User: A phenylalanine sits on a loop of superoxide dismutase from Trypanosomatidae, in a site made mostly of loops and helices. How does this nanobody meet that site?

Target sequence: MPLLSSYQIRVHYSRHHRAYVDKLNQLIEGTDLYGKQLDEIVVTAANDKALTGVFNNAAQHYNHSFFWKCIQPCGSNIPPDLSAAVSAQYGSVEAFEEKFLNAAQNLFGSGWVYWVYDFETSSFDIISYSNAGCPLTNPNYVPLLCVDVWEHAYYIDYENNRAQYLSKYFDVVDWHWAERHWKRATKQPYEEMNWW

Starting nanobody: QVQLQESGGGLVQAGGSLRLSCAASGSTFGIYVMGWYRQAPGKQRELVAVIDIEKIDYADSVKGRFTISRDNAKNTVYLQMDSLRPEDTAVYYCNAVTRGLDGYDYWGQGTQVTVSS

The predicted pose of the binder on its target:
Amino acid sequence: MPLLSSYQIRVHYSRHHRAYVDKLNQLIEGTDLYGKQLDEIVVTAANDKALTGVFNNAAQHYNHSFFWKCIQPCGSNIPPDLSAAVSAQYGSVEAFEEKFLNAAQNLFGSGWVYWVYDFETSSFDIISYSNAGCPLTNPNYVPLLCVDVWEHAYYIDYENNRAQYLSKYFDVVDWHWAERHWKRATKQPYEEMNWW
Amino acid sequence: QVQLQESGGGLVQAGGSLRLSCAASGSTFGIYVMGWYRQAPGKQRELVAVIDIEKIDYADSVKGRFTISRDNAKNTVYLQMDSLRPEDTAVYYCNAVTRGLDGYDYWGQGTQVTVSS
């Protein structure tokens, strides 16, 4: 069941995400940033106003890449450990989803809504980012999920109907992606640790 | 990208001390959690100590006896193990977690610690 049509996905990737990647590569060629990992480029550029163009393109590359990893055909069930932790903080998984979608619906203009784990508070948080804003700029944040609310993310399929787009987001969420990042950050055993 | 090398393991008598080191190399920029795990024969790998951005934490079985510390200049994490017991015998693994898109953490090859009675 698609959140987005094949055509919408192809246009989004080939025309928008790819453009950020191409511009980023152009901007960093011949600089000290060439060859560095994407997260390092984002954080480095965030701290230097002369690198605003690098930041915008690197952060959008990161945001789009993270978004594509958060979703999959038919989504997934939420794993028991993550479900328990979410319910403990928000009251229920459904209450969390409502809060996340409300933040995304109510974000003024274009941007991203992220669900993060925050090392400072040892808890989850929902953070709205305008435009190319990115959670990597706070070293305490571990991104878990995000949703793209730039209009180009959904306009072909939904036009101006952001609410209809968002109503389908959790139908395609890969909760195992979120749990992996959460368990890595909180030092819990997870499937990739070879427990057999 | 990240390579972890443990050292400092060996044979020690009960009550003795060892200091393990884990040196990180390669693309170490985004490492924000490092820790020590151990695996005794026939048992599952278990967390021993962890150091993250804000805090240090220990397994209950080692609190008061083990101390984790970090030298950021050398990208090295240490595990000082005092008052060692035969039940501390295990292969000790260093682990590093990065804030990246790959969904993986990094593991060293392990160093054997054997505590004789």

Reply: That phenylalanine is target F119, counting sequentially along each chain rather than by an antibody scheme. Binder Y32 and V33 in CDR1 and D52, I53 and E54 in CDR2 gather around it. In CDR3, R99 hydrogen-bonds to the target backbone near P139, and L101 rests against a target helix. All structures and binding effects here are computed, and none has been checked by experiment.

User: What does L101T do in the first trial?

Reply: It ranks far worse, so the starting sequence remains the working design. Binder L101 lies against target Y62, S65 and F66, whereas the threonine variant cannot be placed reliably. A shorter, more polar side chain probably covers this aromatic patch poorly.

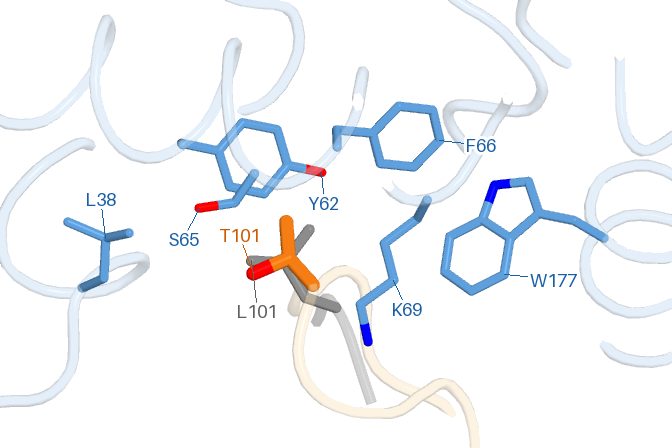
Binder edit L101T near target Y62, S65 and F66, with the old side chain gray, the new one orange and target residues blue. Throughout, dashed lines are the polar contacts of just the one model drawn; the description keeps to bonds found in a majority of the models.

User: How about D52N+G103Q?

Reply: The pair is predicted to stabilize the complex and enters the working design. In CDR2, N52 keeps the contact with target F119 but trades a salt bridge to K187 for a hydrogen bond to the P139 backbone. In CDR3, G103 only grazes the target, while Q103 leans on target H181, hydrogen-bonds to its backbone, and uses its own backbone to bond with R184.

The pose also shifts, with binder I31 replacing F29 against target E40 and V43. Neither edit can be credited alone.

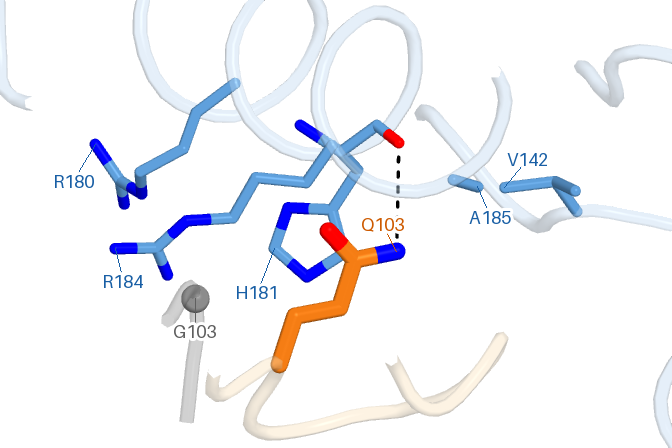
Binder edit G103Q beside target H181, R184 and A185.

User: And Y104E, next door?

Reply: The modelled interface improves, and E104 is carried forward. Tyrosine and glutamate both merely brush target R184, so direct contacts do not explain the gain, though a negative charge near arginine may help. The pose moves again: binder F29 returns to target E40 and V43, and binder Y32 regains target F119.

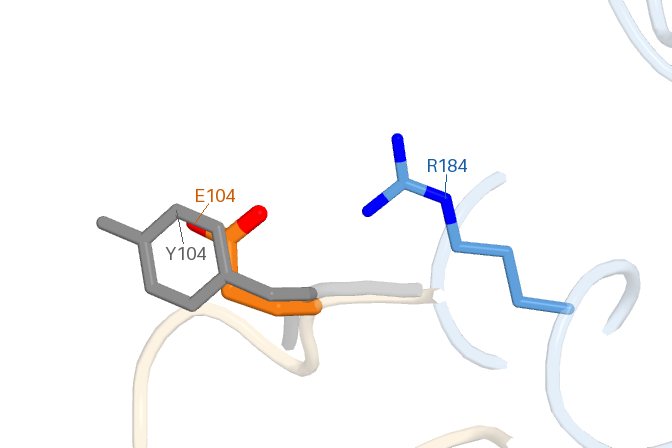
Binder edit Y104E beside target R184.

User: What happens with F29H in CDR1?

Reply: It ranks about the same, and the working design keeps F29. The phenylalanine touches target E40 and V43, while histidine touches Q37 and E40 and hydrogen-bonds to D39. The new polar contact may simply offset the lost hydrophobic one.

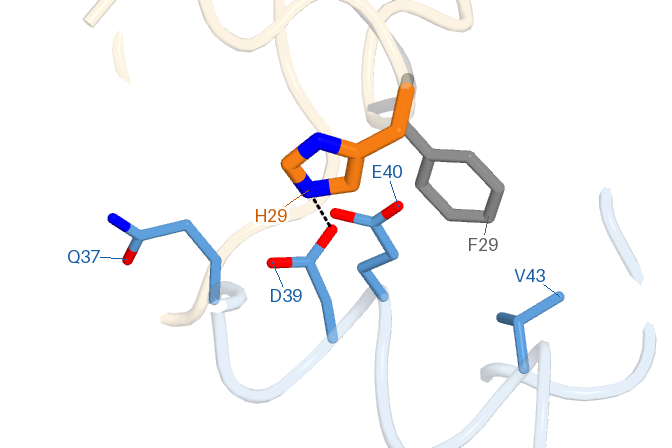
Binder edit F29H with target Q37, D39, E40 and V43.

User: What about Q103G+E104Y, which restores the starting residues there?

Reply: This variant is expected to be a weaker binder, so Q103 and E104 stay. Glycine retains the backbone hydrogen bond to target R184 but loses glutamine's packing and hydrogen bond at H181. Binder position 104 hardly reaches R184 either way. The H181 contacts may matter, but tyrosine already ranks below glutamate at 104, so glutamine's contribution remains unsettled.

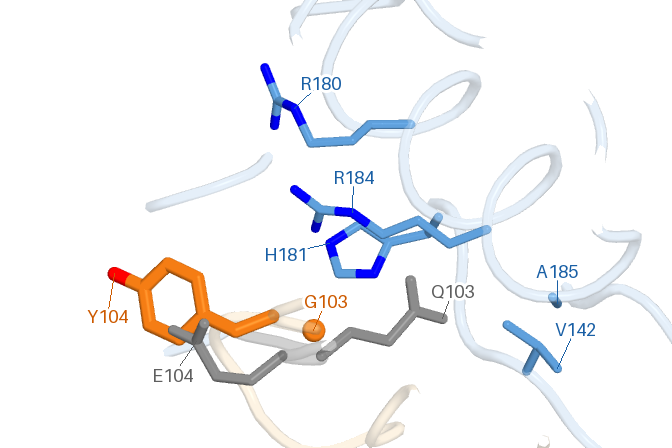
Binder edits Q103G+E104Y near target H181 and R184.

User: How does K55N in CDR2 fare?

Reply: Predicted binding is essentially unchanged, and K55 stays. The lysine lies against target E120 and hydrogen-bonds to its backbone and to S122. Asparagine bonds to the target F119 backbone instead, while binder I53 and E54 gain contact with F119. This loop seems to accept either arrangement.

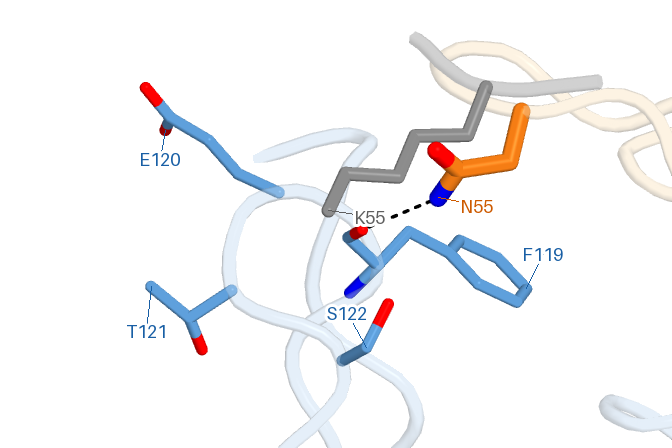
Binder edit K55N with target F119, E120 and S122.

User: And I53P, also in CDR2?

Reply: Proline ranks better and joins the working design. Binder I53 rests on target P139, whereas P53 meets F119, as does neighbouring binder E54. Binder Y32 loses contact with target A185. Proline restricts the backbone and may steady CDR2, and its ring is a reasonable partner for an aromatic side chain.

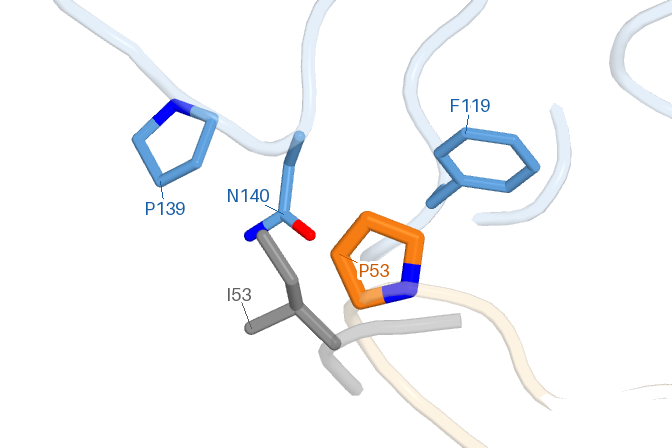
Binder edit I53P among target F119, P139 and N140.

User: What does V33E do?

Reply: It is predicted to destabilize the complex severely, so V33 is kept. This CDR1 valine sits against target F119 and K187, and the glutamate variant has no dependable pose. Despite the nearby lysine, the position probably needs compact nonpolar packing, where burying a charge would be costly.

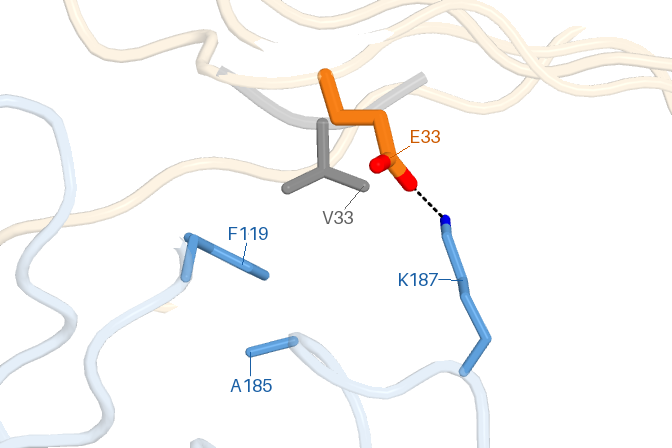
Binder edit V33E near target F119, A185 and K187.

User: Back in CDR3, how about L101F?

Reply: The modelled interface deteriorates, and leucine stays. Both side chains contact target Y62, S65, F66 and K69, but F101 loses the hydrogen bond from its backbone to target H181, although binder Q103 gains a bond to that histidine. The larger ring may fit only by displacing the loop. Together with L101T, this suggests a preference for a medium-sized hydrophobic residue.

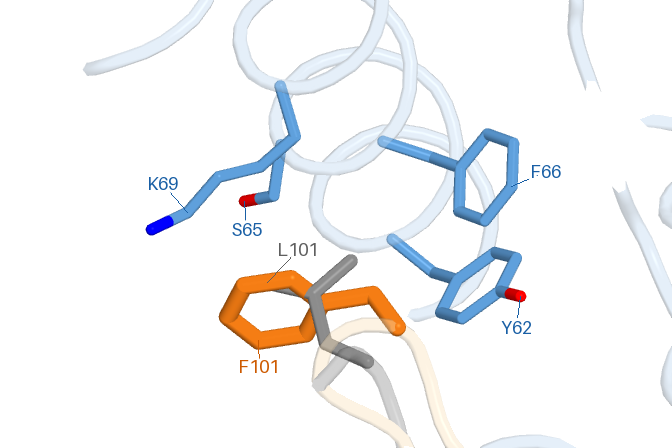
Binder edit L101F against target Y62, S65, F66 and K69.

User: What is the effect of R99L?

Reply: The result is expected to be a much weaker binder and is set aside. In the working design, R99 lies along target L136 and P139 and hydrogen-bonds to the backbone of P135, L136, N138 and Y141. Leucine's side chain cannot donate hydrogen bonds and only skims target D39. Binder Q103 also loses its bond to the target H181 backbone.

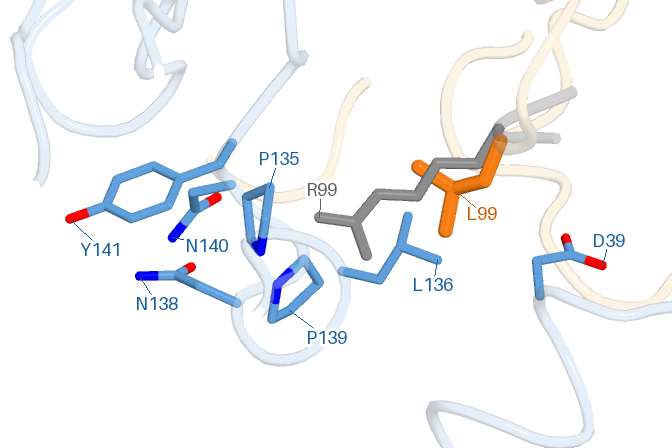
Binder edit R99L with target D39, P135, L136, N138, P139 and Y141.

User: And an aromatic ring there, R99F?

Reply: It ranks far worse, leaving R99 in place. Phenylalanine gives up arginine's bonds to the target backbone and settles against F119, V142 and A185. Binder D102 loses its salt bridge to target K69, and binder L101 and Q103 lose hydrogen bonds to target H181. New contacts, from binder Y32 to target P139 and binder D105 to target R184, apparently do not compensate.

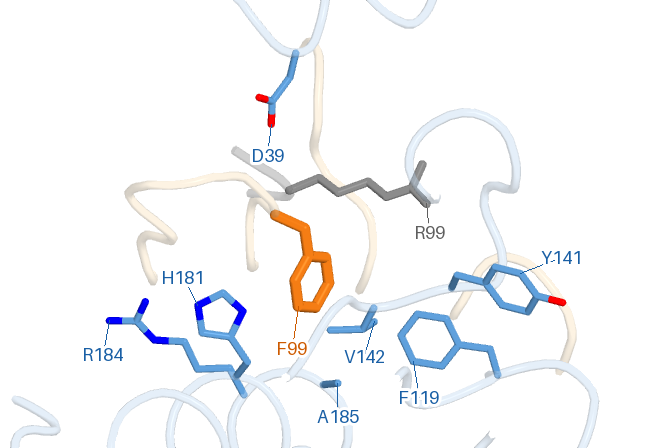
Binder edit R99F near target F119, V142 and A185.

User: What about R99Y?

Reply: The modelled interface deteriorates sharply, and the working design is unchanged. No trustworthy pose emerges, so there are no new contacts to interpret. A hydroxyl is presumably a poor substitute for arginine's spread of hydrogen-bond donors.

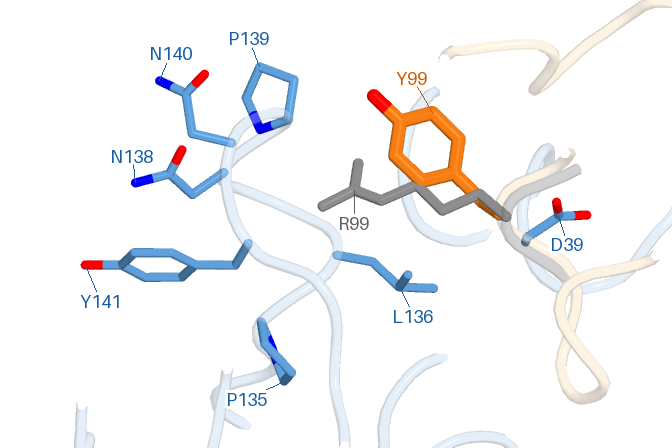
Binder edit R99Y with target L136, N138, P139 and Y141.

User: How does the smaller R99V compare?

Reply: Valine is predicted to destabilize the complex greatly and is not kept. It touches target V142 but makes none of arginine's hydrogen bonds. Binder Q103 gains contact with target R184, while the binder L101 backbone loses its bond to target H181. Nonpolar contact alone seems insufficient here.

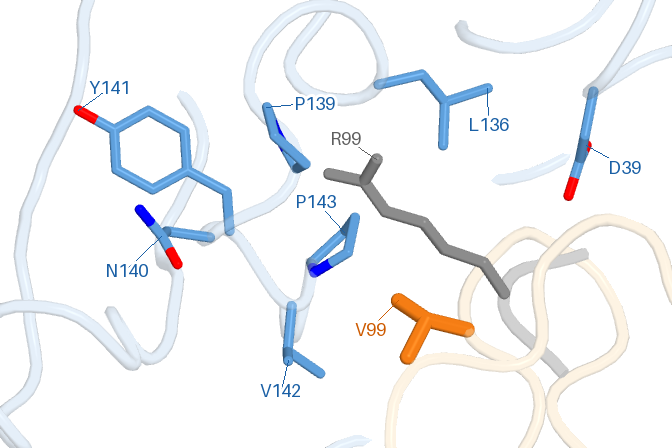
Binder edit R99V near target L136, P139 and V142.

User: And R99M?

Reply: It ranks worse, though less drastically than the other replacements, and R99 stays. Methionine rests against target D39 without arginine's bonds to the backbone, and binder D105 gains a salt bridge to target R184. A long, flexible chain may mimic some of arginine's shape while lacking its donors.

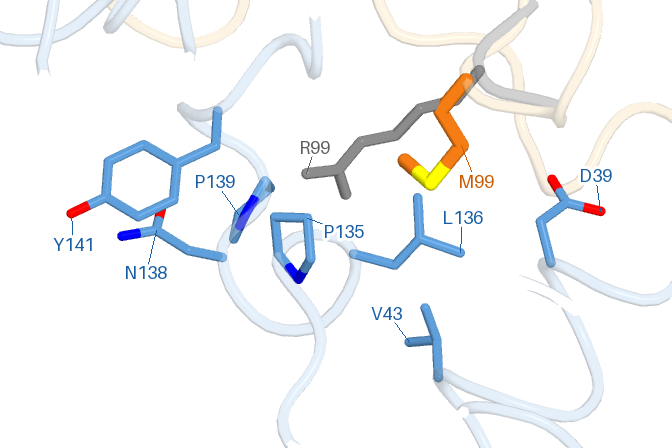
Binder edit R99M with target D39, L136, P139 and Y141.

User: What does D105E do, further along CDR3?

Reply: This variant is expected to be a stronger binder and becomes the working design. Binder D105 touches target R184 and hydrogen-bonds to Y190, while E105 forms a salt bridge with R184. The pose shifts too: binder S27 hydrogen-bonds to target E40, and binder I31 meets target D39 and E40. Binder F29 leaves target E40 and V43, and binder Y32 leaves target F119.

Glutamate's extra reach may suit the charge pair, but the rearrangement could also contribute. A similar bridge appears with R99F and R99M without rescuing either.

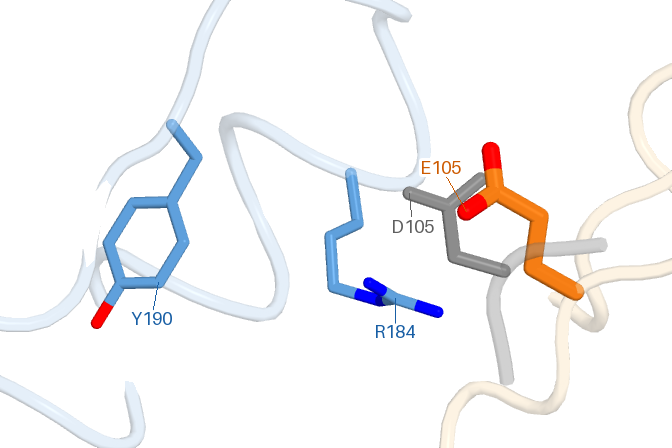
Binder edit D105E beside target R184 and Y190.

User: Which design is best overall?

Reply: The one carrying D52N+I53P+G103Q+Y104E+D105E. It ranks far better than the start, and its interface is predicted with confidence.

Final nanobody: QVQLQESGGGLVQAGGSLRLSCAASGSTFGIYVMGWYRQAPGKQRELVAVINPEKIDYADSVKGRFTISRDNAKNTVYLQMDSLRPEDTAVYYCNAVTRGLDQEEYWGQGTQVTVSS

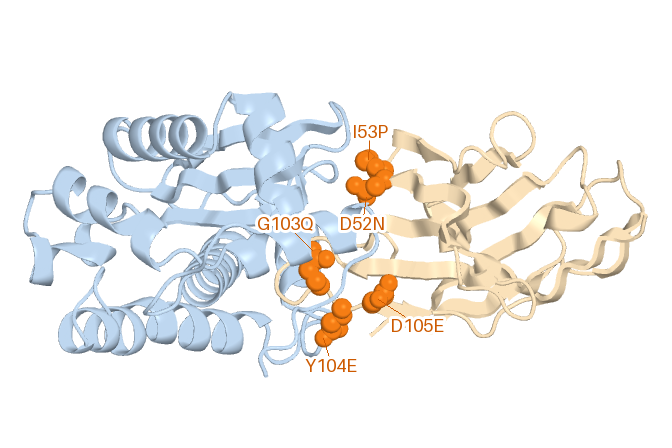
The whole final complex, with the target pale blue, the binder pale orange and side chains that differ from the start as orange spheres.

User: So what does this target want from a binder?

Reply: The predictions favor a CDR3 anchored by arginine at 99, donating hydrogen bonds to the target backbone between L136 and Y141, and by leucine at 101, fitted against target Y62, S65, F66 and K69. They also favor glutamate at binder 105, paired with target R184, and at 104, for less clear reasons. Binder D102 pairs with target K69, though no trial edits it.

Around target F119 and P139, the preferred design has a small hydrophobic valine at 33 and proline at 53. Binder N52 and Q103 are favored as a pair, while 29 and 55 each tolerate the polar substitute tried. The predictions argue against replacing binder R99 with an aliphatic, aromatic or sulfur-bearing side chain, making 101 small and polar or bulky and aromatic, and putting a negative charge at 33.